Substitutions in a nanobody against a pyridoxamine 5'-phosphate oxidase family protein

The target is a pyridoxamine 5'-phosphate oxidase family protein from Gemmatimonadota.

Target sequence: MATPRPVFRELSTDECITLLHRHNVGRMAISHRDRIELVPIHYVYDDGWLYGRTAVGTKIEMVSHNRWVAFEVDEVRDVFDWASVVVKGGLYLLRKDGSAQEKAVYDKGVSLVRTIIPEALTPDDPVPERALLFRIHADELSGRAASPGS

Starting nanobody, numbered sequentially along the chain: EVQLQASGGGFVQPGGSLRLSCAASGYPISYLNVGWFRQAPGKEREFVSAIFRGPKDETYYADSVKGRFTISRDNSKNTVYLQMNSLRAEDTATYYCAPLAGYNGMGDPSRYAYWGQGTQVTVSS

Predicted starting complex, target first:
């Protein structure tokens, strides 16, 4: 037997969450009026939410019309050796100047983003135009994996 | 700003045990993936162990320490621990802890700019 048949399976919820914690770059899909934008995003997953940041512009305008986004994270070692998680849920901008609860969520978002980009939202920010923090609620998690077989 | 402090080093005979602590101040350890690294005199810094956030903390070990070292996290004490058992002379080094950005490249010390104080572990007869 030269090559065993590859195996495809669904990931459990815990496996999906594990993969989201392992990585900090994903791809976000936003839709409006039959248009789809797909963009790479630095993110941090924490307790049912994906935290990230973006620039003021077209993506924010699209979200004001349709908050429902998809977000994909993967881990690829070979053609038949990979795992992928798709998150679907609502995207919410974080408010620095809102209620006490909104400010606390904003401060948490800043702290989380700074675990991967320490200079984020400081004078030394490498991408200062990405000044808007957001989070995505993980309303739906689904994952698939491929393995080369036994 | 993230401040991690390693402590708990000391002198121990071969076969002995030590527990190192990596304490976060001003920052919840629950937000961090944490790695342990070590540097022996005249050698480059090398990966020892890591603990990643998740529903069950995911742990990783260098081959040279697997089965002897155990990494753990106590969020109530804001601390990550490295329990080192069956210590050998080659485990002698300064041990450092550092926050990890992600899984890819976690074992490469050159990817980390921010090192705190280390704690010395000396294993000798």
């Amino acid at each position: 037997m030269a090559t065993p048949r590859p195996v495809f399976r669904e990931l459990s919820t815990d496996e999906c969450i594990t993969l989201l914690h392992r990585h900090n770059v994903g791809r976000m899909a936003i839709s409006h009026r039959d248009r789809i934008e797909l963009v790479p995003i630095h993110y941090v997953y924490d307790d049912g939410w994906l935290y990230g940041r973006t620039a003021v512009g077209t993506k924010i305008e699209m979200v004001s019309h349709n908050r429902w986004v998809a977000f994909e994270v993967d881990e690829v070692r070979d053609v038949f050796d990979w795992a992928s998680v798709v998150v679907k849920g609502g995207l919410y901008l974080l408010r620095k100047d809102g209620s006490a609860q909104e400010k606390a969520v904003y401060d948490k978002g800043v702290s989380l983003v700074r675990t991967i980009i320490p200079e984020a939202l400081t004078p030394d920010d490498p991408v200062p135009e990405r000044a808007l923090l957001f989070r995505i609620h993980a309303d739906e998690l689904s994952g698939r994996a491929a393995s080369p077989g036994s | 700003e993230v401040q991690l402090q390693a402590s708990g080093g000391g002198f121990v005979q071969p076969g002995g045990s030590l527990r190192l602590s990596c304490a976060a101040s001003g920052y919840p350890i629950s937000y961090l993936n944490v790695g342990w690294f070590r540097q022996a005199p005249g050698k480059e810094r090398e990966f020892v162990s890591a603990i990643f956030r998740g529903p069950k903390d995911e742990t990783y070990y260098a081959d040279s320490v697997k089965g002897r070292f155990t990494i753990s996290r106590d969020n109530s004490k804001n601390t990550v621990y490295l329990q080192m058992n069956s210590l050998r002379a080659e485990d002698t080094a300064t041990y450092y802890c550092a926050p990890l950005a992600g899984y890819n490249g976690m074992g490469d010390p050159s990817r980390y700019a921010y090192w705190g104080q280390g704690t010395q572990v000396t294993v000798s007869s």

All structures and outcomes here are computed predictions, not laboratory measurements.

The first step changes the nanobody's tyrosine 27 to lysine and leucine 32 to histidine, both in CDR1. Tyr27 hydrogen bonds to the backbone of the target's Ser111, and both residues lie against its Thr115. The variant scores far below the starting design, which remains the template for further substitutions. No reliable binding position emerges. Replacing hydrophobic surface with polar groups may undermine this patch, though either substitution could be responsible.

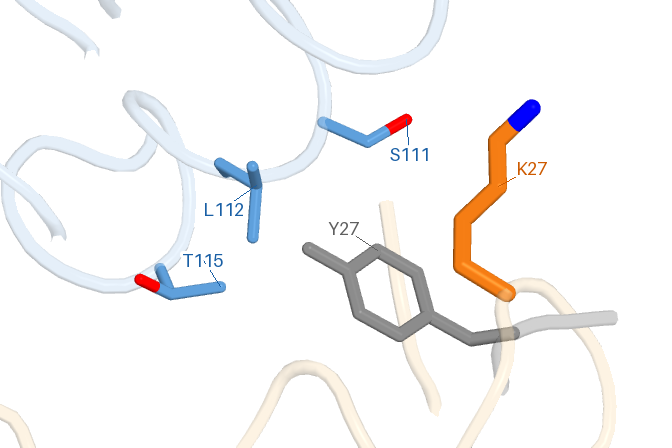
Tyrosine 27 to lysine near Ser111, Leu112 and Thr115, with the old side chain gray, the new one orange and target residues blue. Only one of the repeated predictions is pictured each time, with dashes for its possible hydrogen bonds; the text follows the consensus of the predictions, so the two can differ.

Next, leucine 100 goes to valine and glycine 107 to arginine, at CDR3 positions with no lasting hold on the target. This pair scores above the template and replaces it. Neither new residue makes a consistent contact, and the nanobody's Tyr114 actually loses its hydrogen bond to the target's Glu119. The contacts do not explain the gain.

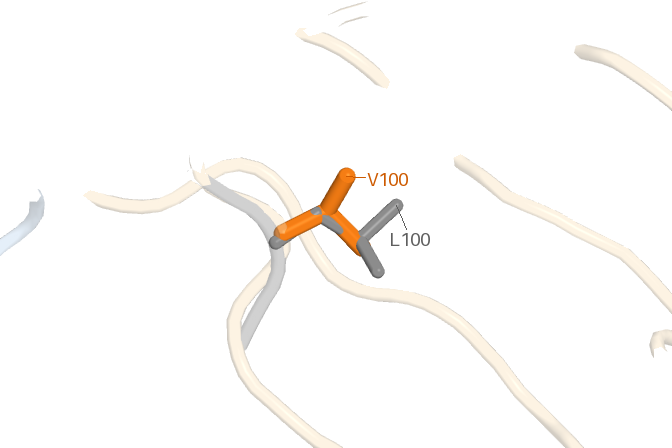
Leucine 100 to valine, with no target residue near enough to draw.

The third step is tyrosine 103 to glycine. This CDR3 tyrosine rests on the target's Arg22, and their backbones share a hydrogen bond. The result scores far below the template, with no dependable docked arrangement. Glycine could still make the backbone bond, so the ring probably matters, both for covering the arginine and for steadying the loop.

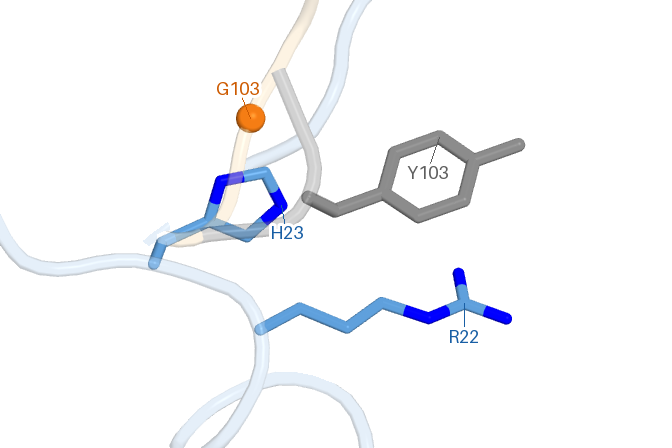
Tyrosine 103 to glycine, overlaid on the template's pose near Arg22 and His23.

Proline 55 to valine is then combined with tyrosine 103 to phenylalanine. Pro55, in CDR2, touches the target's Asp14 and Ile17, while Tyr103 holds its Arg22. Together they score below the template. Val55 keeps proline's partners, and Phe103 meets the target's Arg22 and His23, but the backbone hydrogen bond disappears, as does the contact between the nanobody's Phe52 and Arg22. A looser grip on that arginine may contribute.

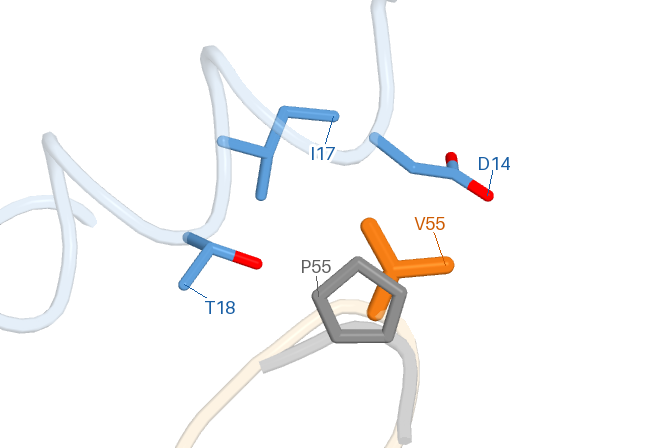
Proline 55 to valine beside Asp14, Ile17 and Thr18.

Alanine 101 to valine alters a CDR3 residue whose backbone, in the current template, hydrogen bonds to the target's Asn24. It scores about level, and the template stays. Valine reaches the target's Ile116 but gives up the bond, so a small hydrophobic gain may cancel a polar loss.

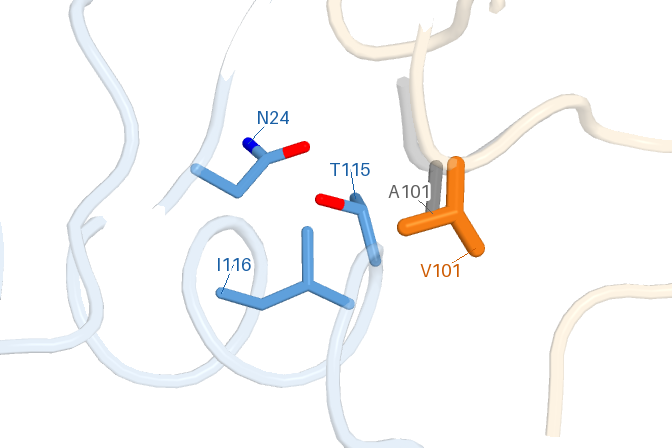
Alanine 101 to valine among Asn24, Thr115 and Ile116.

Now tyrosine 27 goes to arginine, replacing the ring that sits against the target's Ser111 and Thr115 and bonds to the serine's backbone. This one scores far below the template. Arginine reproduces those contacts, although the nanobody's Glu58 loses its salt bridge to the target's Arg22. A flexible positive side chain may be unwelcome on a helix that already carries Lys108 and Arg114.

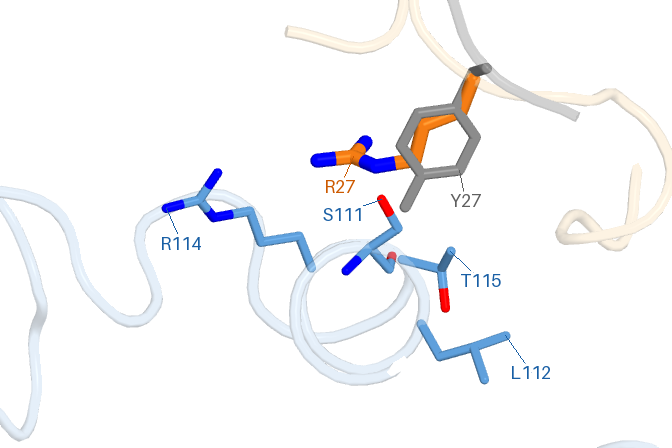
Tyrosine 27 to arginine near Ser111, Leu112, Arg114 and Thr115.

The following step pairs leucine 32 to asparagine with tyrosine 103 to glutamate. The leucine leans on the target's Thr115, and the tyrosine on its Arg22. Scoring far below the template, the variant has no trustworthy placement. Glutamate might seem a natural partner for arginine, but it lacks the ring's broad surface, and asparagine removes a hydrophobic contact. Their effects cannot be separated.

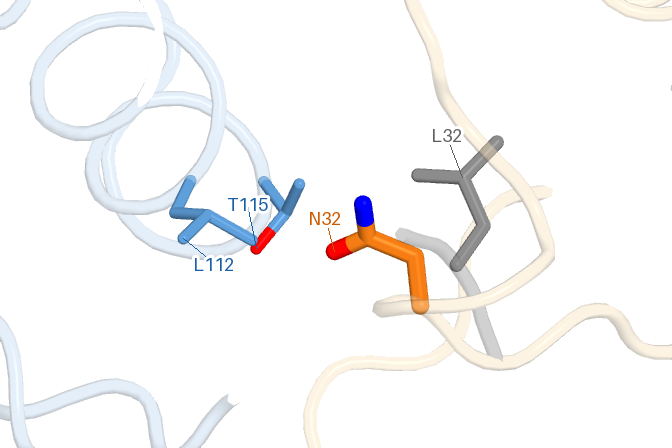
Leucine 32 to asparagine, overlaid on the template's pose near Leu112 and Thr115.

Leucine 32 to isoleucine comes with alanine 101 to glycine. The old residues respectively touch the target's Thr115 and bond through the backbone to its Asn24. The combination scores below the template. Both interactions survive, so the cause is not visible in the contacts. Isoleucine's branching could fit less well, or glycine could loosen CDR3.

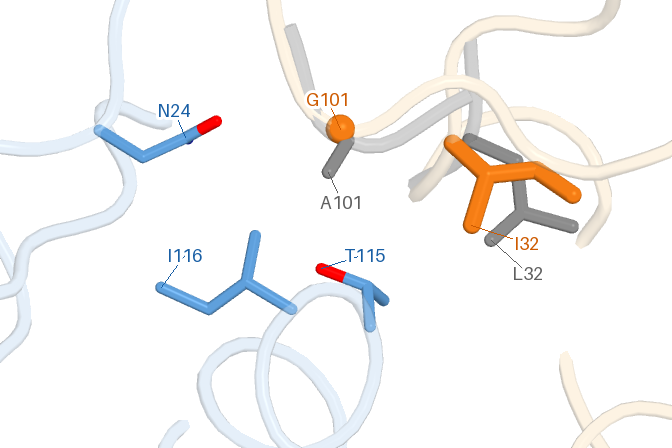
Alanine 101 to glycine and leucine 32 to isoleucine, with Asn24, Thr115 and Ile116.

In CDR2, proline 55 to valine is joined by lysine 56 to valine. The proline meets the target's Asp14 and Ile17, whereas the lysine has no regular partner. This variant scores far below the template. Val55 retains the proline's contacts and Val56 adds none. Elsewhere, the nanobody's Tyr103 picks up the target's His23, and its Arg53 loses a hydrogen bond to the target's His21, suggesting a small shift in the loops.

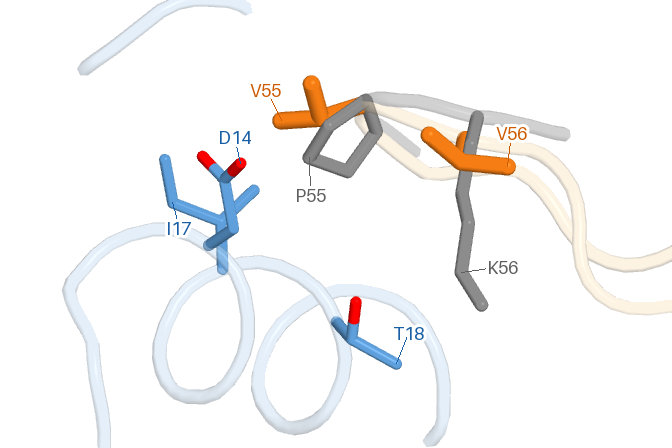
Proline 55 to valine and lysine 56 to valine, with Asp14, Ile17 and Thr18.

Proline 55 to valine is then made alone, at the same spot against the target's Asp14 and Ile17. It scores far below the template. Valine still touches both, so what is missing may be proline's constraint on the backbone. This substitution is enough to account for the drops in both pairs containing it, though the milder drop alongside Phe103 is unexplained.

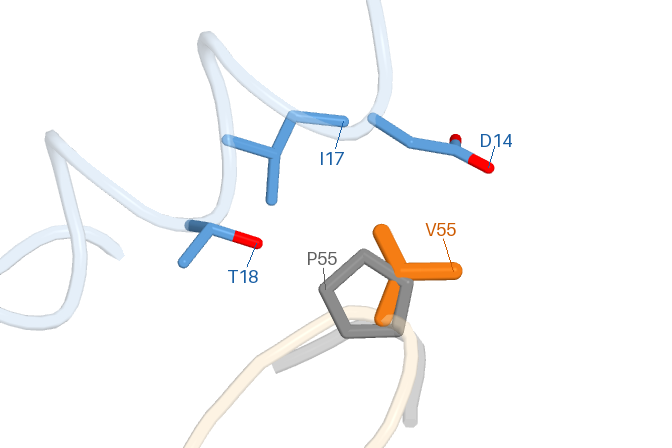
Proline 55 to valine on its own, near Asp14, Ile17 and Thr18.

Proline 55 to asparagine puts a polar group where the ring meets the target's Asp14 and Ile17. The design scores below the template, by less than with valine alone. Asparagine keeps no persistent target contact. Since losing the contacts costs less than keeping them with valine, loop shape probably matters most here, and asparagine often accommodates turns better than valine does.

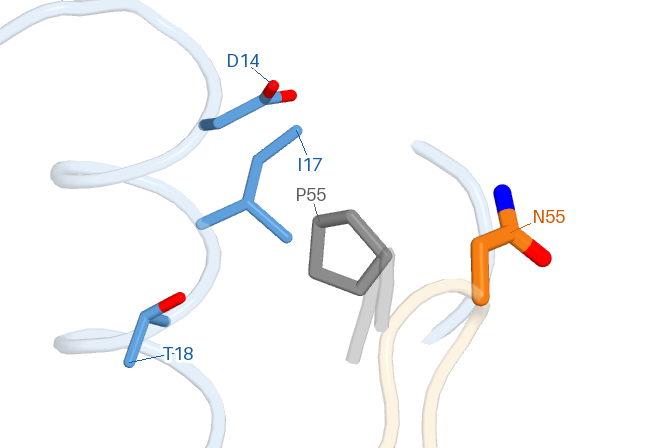
Proline 55 to asparagine near Asp14, Ile17 and Thr18.

Arginine 53 to glycine also falls in CDR2. The arginine forms a salt bridge with the target's Asp46, hydrogen bonds to its His21 and the backbone of its Tyr45, and lies along the histidine. Glycine scores far below the template, and the prediction settles on no clear complex. The long, charged side chain appears to be an anchor, tying the target's helix and strand to the loop.

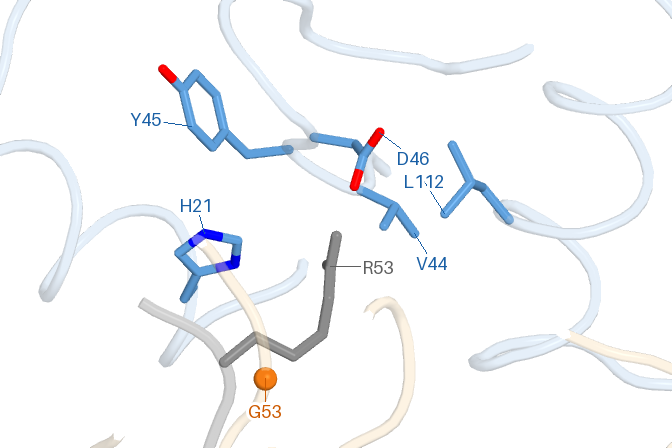
Arginine 53 to glycine, overlaid on the template's pose near His21, Tyr45 and Asp46.

Back in CDR1, tyrosine 31 goes to histidine. The tyrosine nestles against Lys108, Ser111 and Leu112 on a target helix. This substitution scores far below the template and leaves the binding position uncertain. Histidine's smaller, more polar ring is probably a poor cover for the leucine and the lysine's hydrocarbon stem.

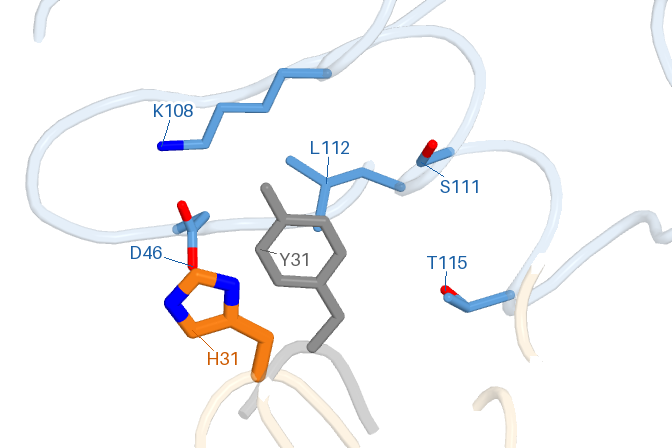
Tyrosine 31 to histidine, with Asp46, Lys108, Ser111, Leu112 and Thr115.

Tyrosine 27 to histidine makes the same exchange where the ring touches the target's Ser111 and Thr115 and bonds to the serine's backbone. Here the variant scores about the same as the template, which is kept. Histidine holds only the contact with Ser111. The hydrogen bond therefore looks dispensable, and a flat, largely uncharged ring may be what this position needs.

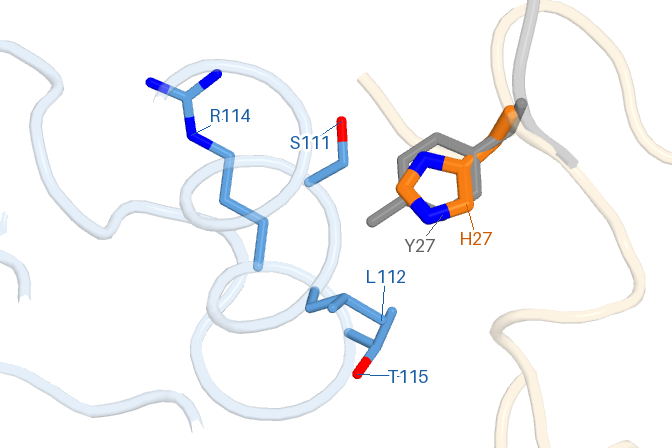
Tyrosine 27 to histidine near Ser111, Leu112, Arg114 and Thr115.

Tyrosine 27 to arginine is next paired with tyrosine 103 to arginine, replacing the rings on the target's Ser111 and Thr115 and on its Arg22. The pair scores far below the template, and no convincing docking is found. Arg27 was already costly alone. Arg103 may add repulsion from the target's Arg22, but this step cannot establish that.

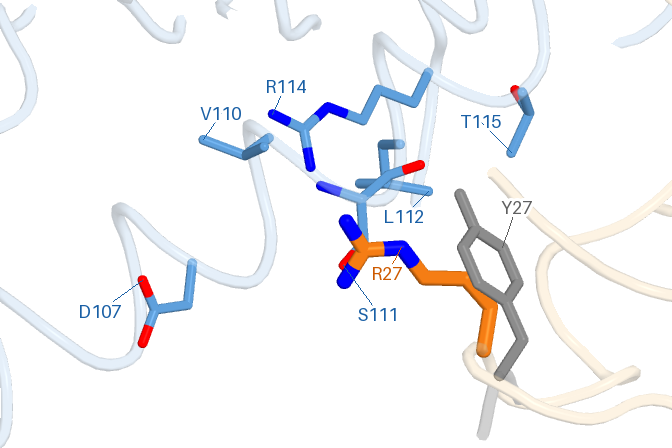
Tyrosine 27 to arginine, overlaid on the template's pose near Ser111, Arg114 and Thr115.

Glycine 102 to asparagine adds a side chain where CDR3 only grazes the target's Arg22 and Asn24. It scores above the template and is carried forward. Asn102 sits against Asn24 and hydrogen bonds to it. The nanobody's Asn33 also gains a bond to the backbone of the target's His21, and its Tyr103 reaches the target's Glu75, while its Arg53 loses the bond to His21. A small amide seems to fill unused space beside this polar target loop.

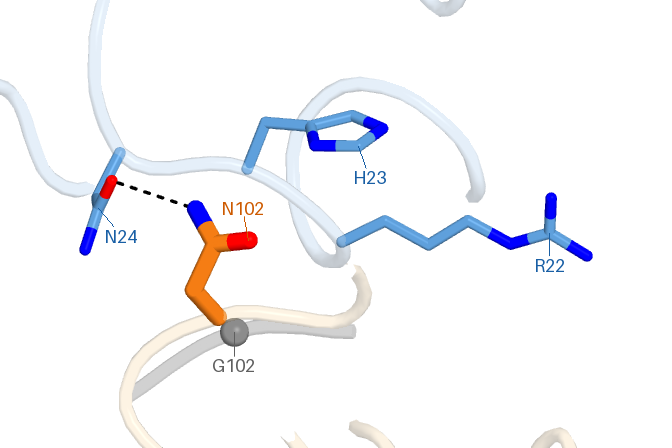
Glycine 102 to asparagine beside Arg22, His23 and Asn24.

Alanine 113 to lysine changes a CDR3 residue that has no stable contact with the target. The variant scores roughly even with the template and is not adopted. Lysine just brushes the target's Glu119. The charges are complementary, but such a glancing, probably exposed encounter is likely worth little.

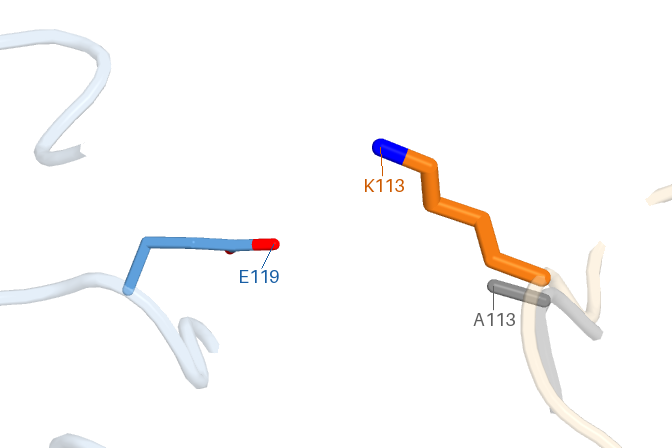
Alanine 113 to lysine near Glu119.

Leucine 32 to tyrosine is then made together with alanine 113 to lysine. The leucine rests on the target's Thr115, and the alanine has no partner. This design scores above the template, and both substitutions are kept. Tyr32 stays on Thr115, while Lys113 finds no lasting contact. The nanobody's Gln3 now touches the target's Pro118 and bonds to the backbone of its Arg114. Tyr27 gains a hydrogen bond to that arginine, giving up Thr115 and the bond to Ser111. Since lysine alone changed little, the larger ring probably drives the gain by reseating CDR1, although it was never tried alone.

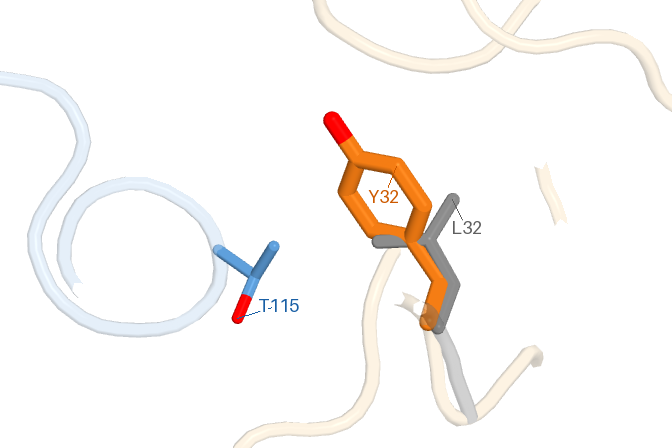
Leucine 32 to tyrosine against Thr115.

That design is the best overall and scores far above the start, with a confidently predicted interface. It carries Tyr32, Val100, Asn102, Arg107 and Lys113.

Final nanobody: EVQLQASGGGFVQPGGSLRLSCAASGYPISYYNVGWFRQAPGKEREFVSAIFRGPKDETYYADSVKGRFTISRDNSKNTVYLQMNSLRAEDTATYYCAPVANYNGMRDPSRYKYWGQGTQVTVSS

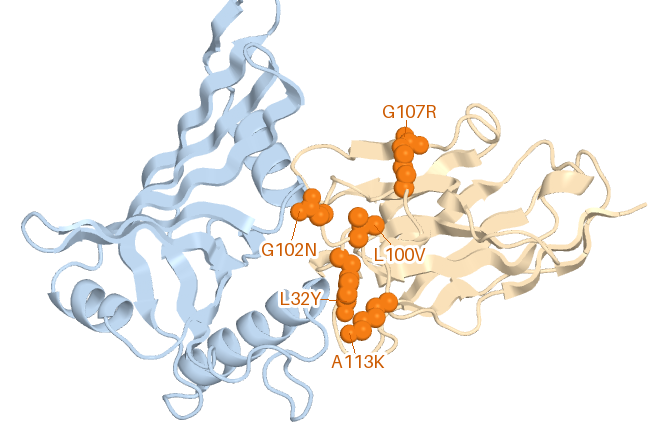
The final complex, with the target pale blue, the nanobody pale orange and the side chains that differ from the start as orange spheres.

Against this target, the predictions favor rings in CDR1 along the helix from Lys108 to Thr115: tyrosine at nanobody position 31, tyrosine or histidine at 27, and probably tyrosine at 32. In CDR2 they favor Arg53 reaching the target's Asp46, and Pro55 against its Asp14 and Ile17. The target's Arg22 is a hub, surrounded in the final model by the nanobody's Phe52, Glu58, Tyr60 and Tyr103, with Asn102 engaging the neighboring target residues His23 and Asn24. Nanobody position 101 accepts alanine or valine, and Val100 and Arg107 help as a pair without an evident contact.

The substitutions to avoid, by these predictions, are arginine at 27, histidine at 31, glycine at 53 or 103, and valine or asparagine at 55. Lysine at 27, histidine or asparagine at 32 and charged residues at 103 are also suspect, though they were tried only in pairs.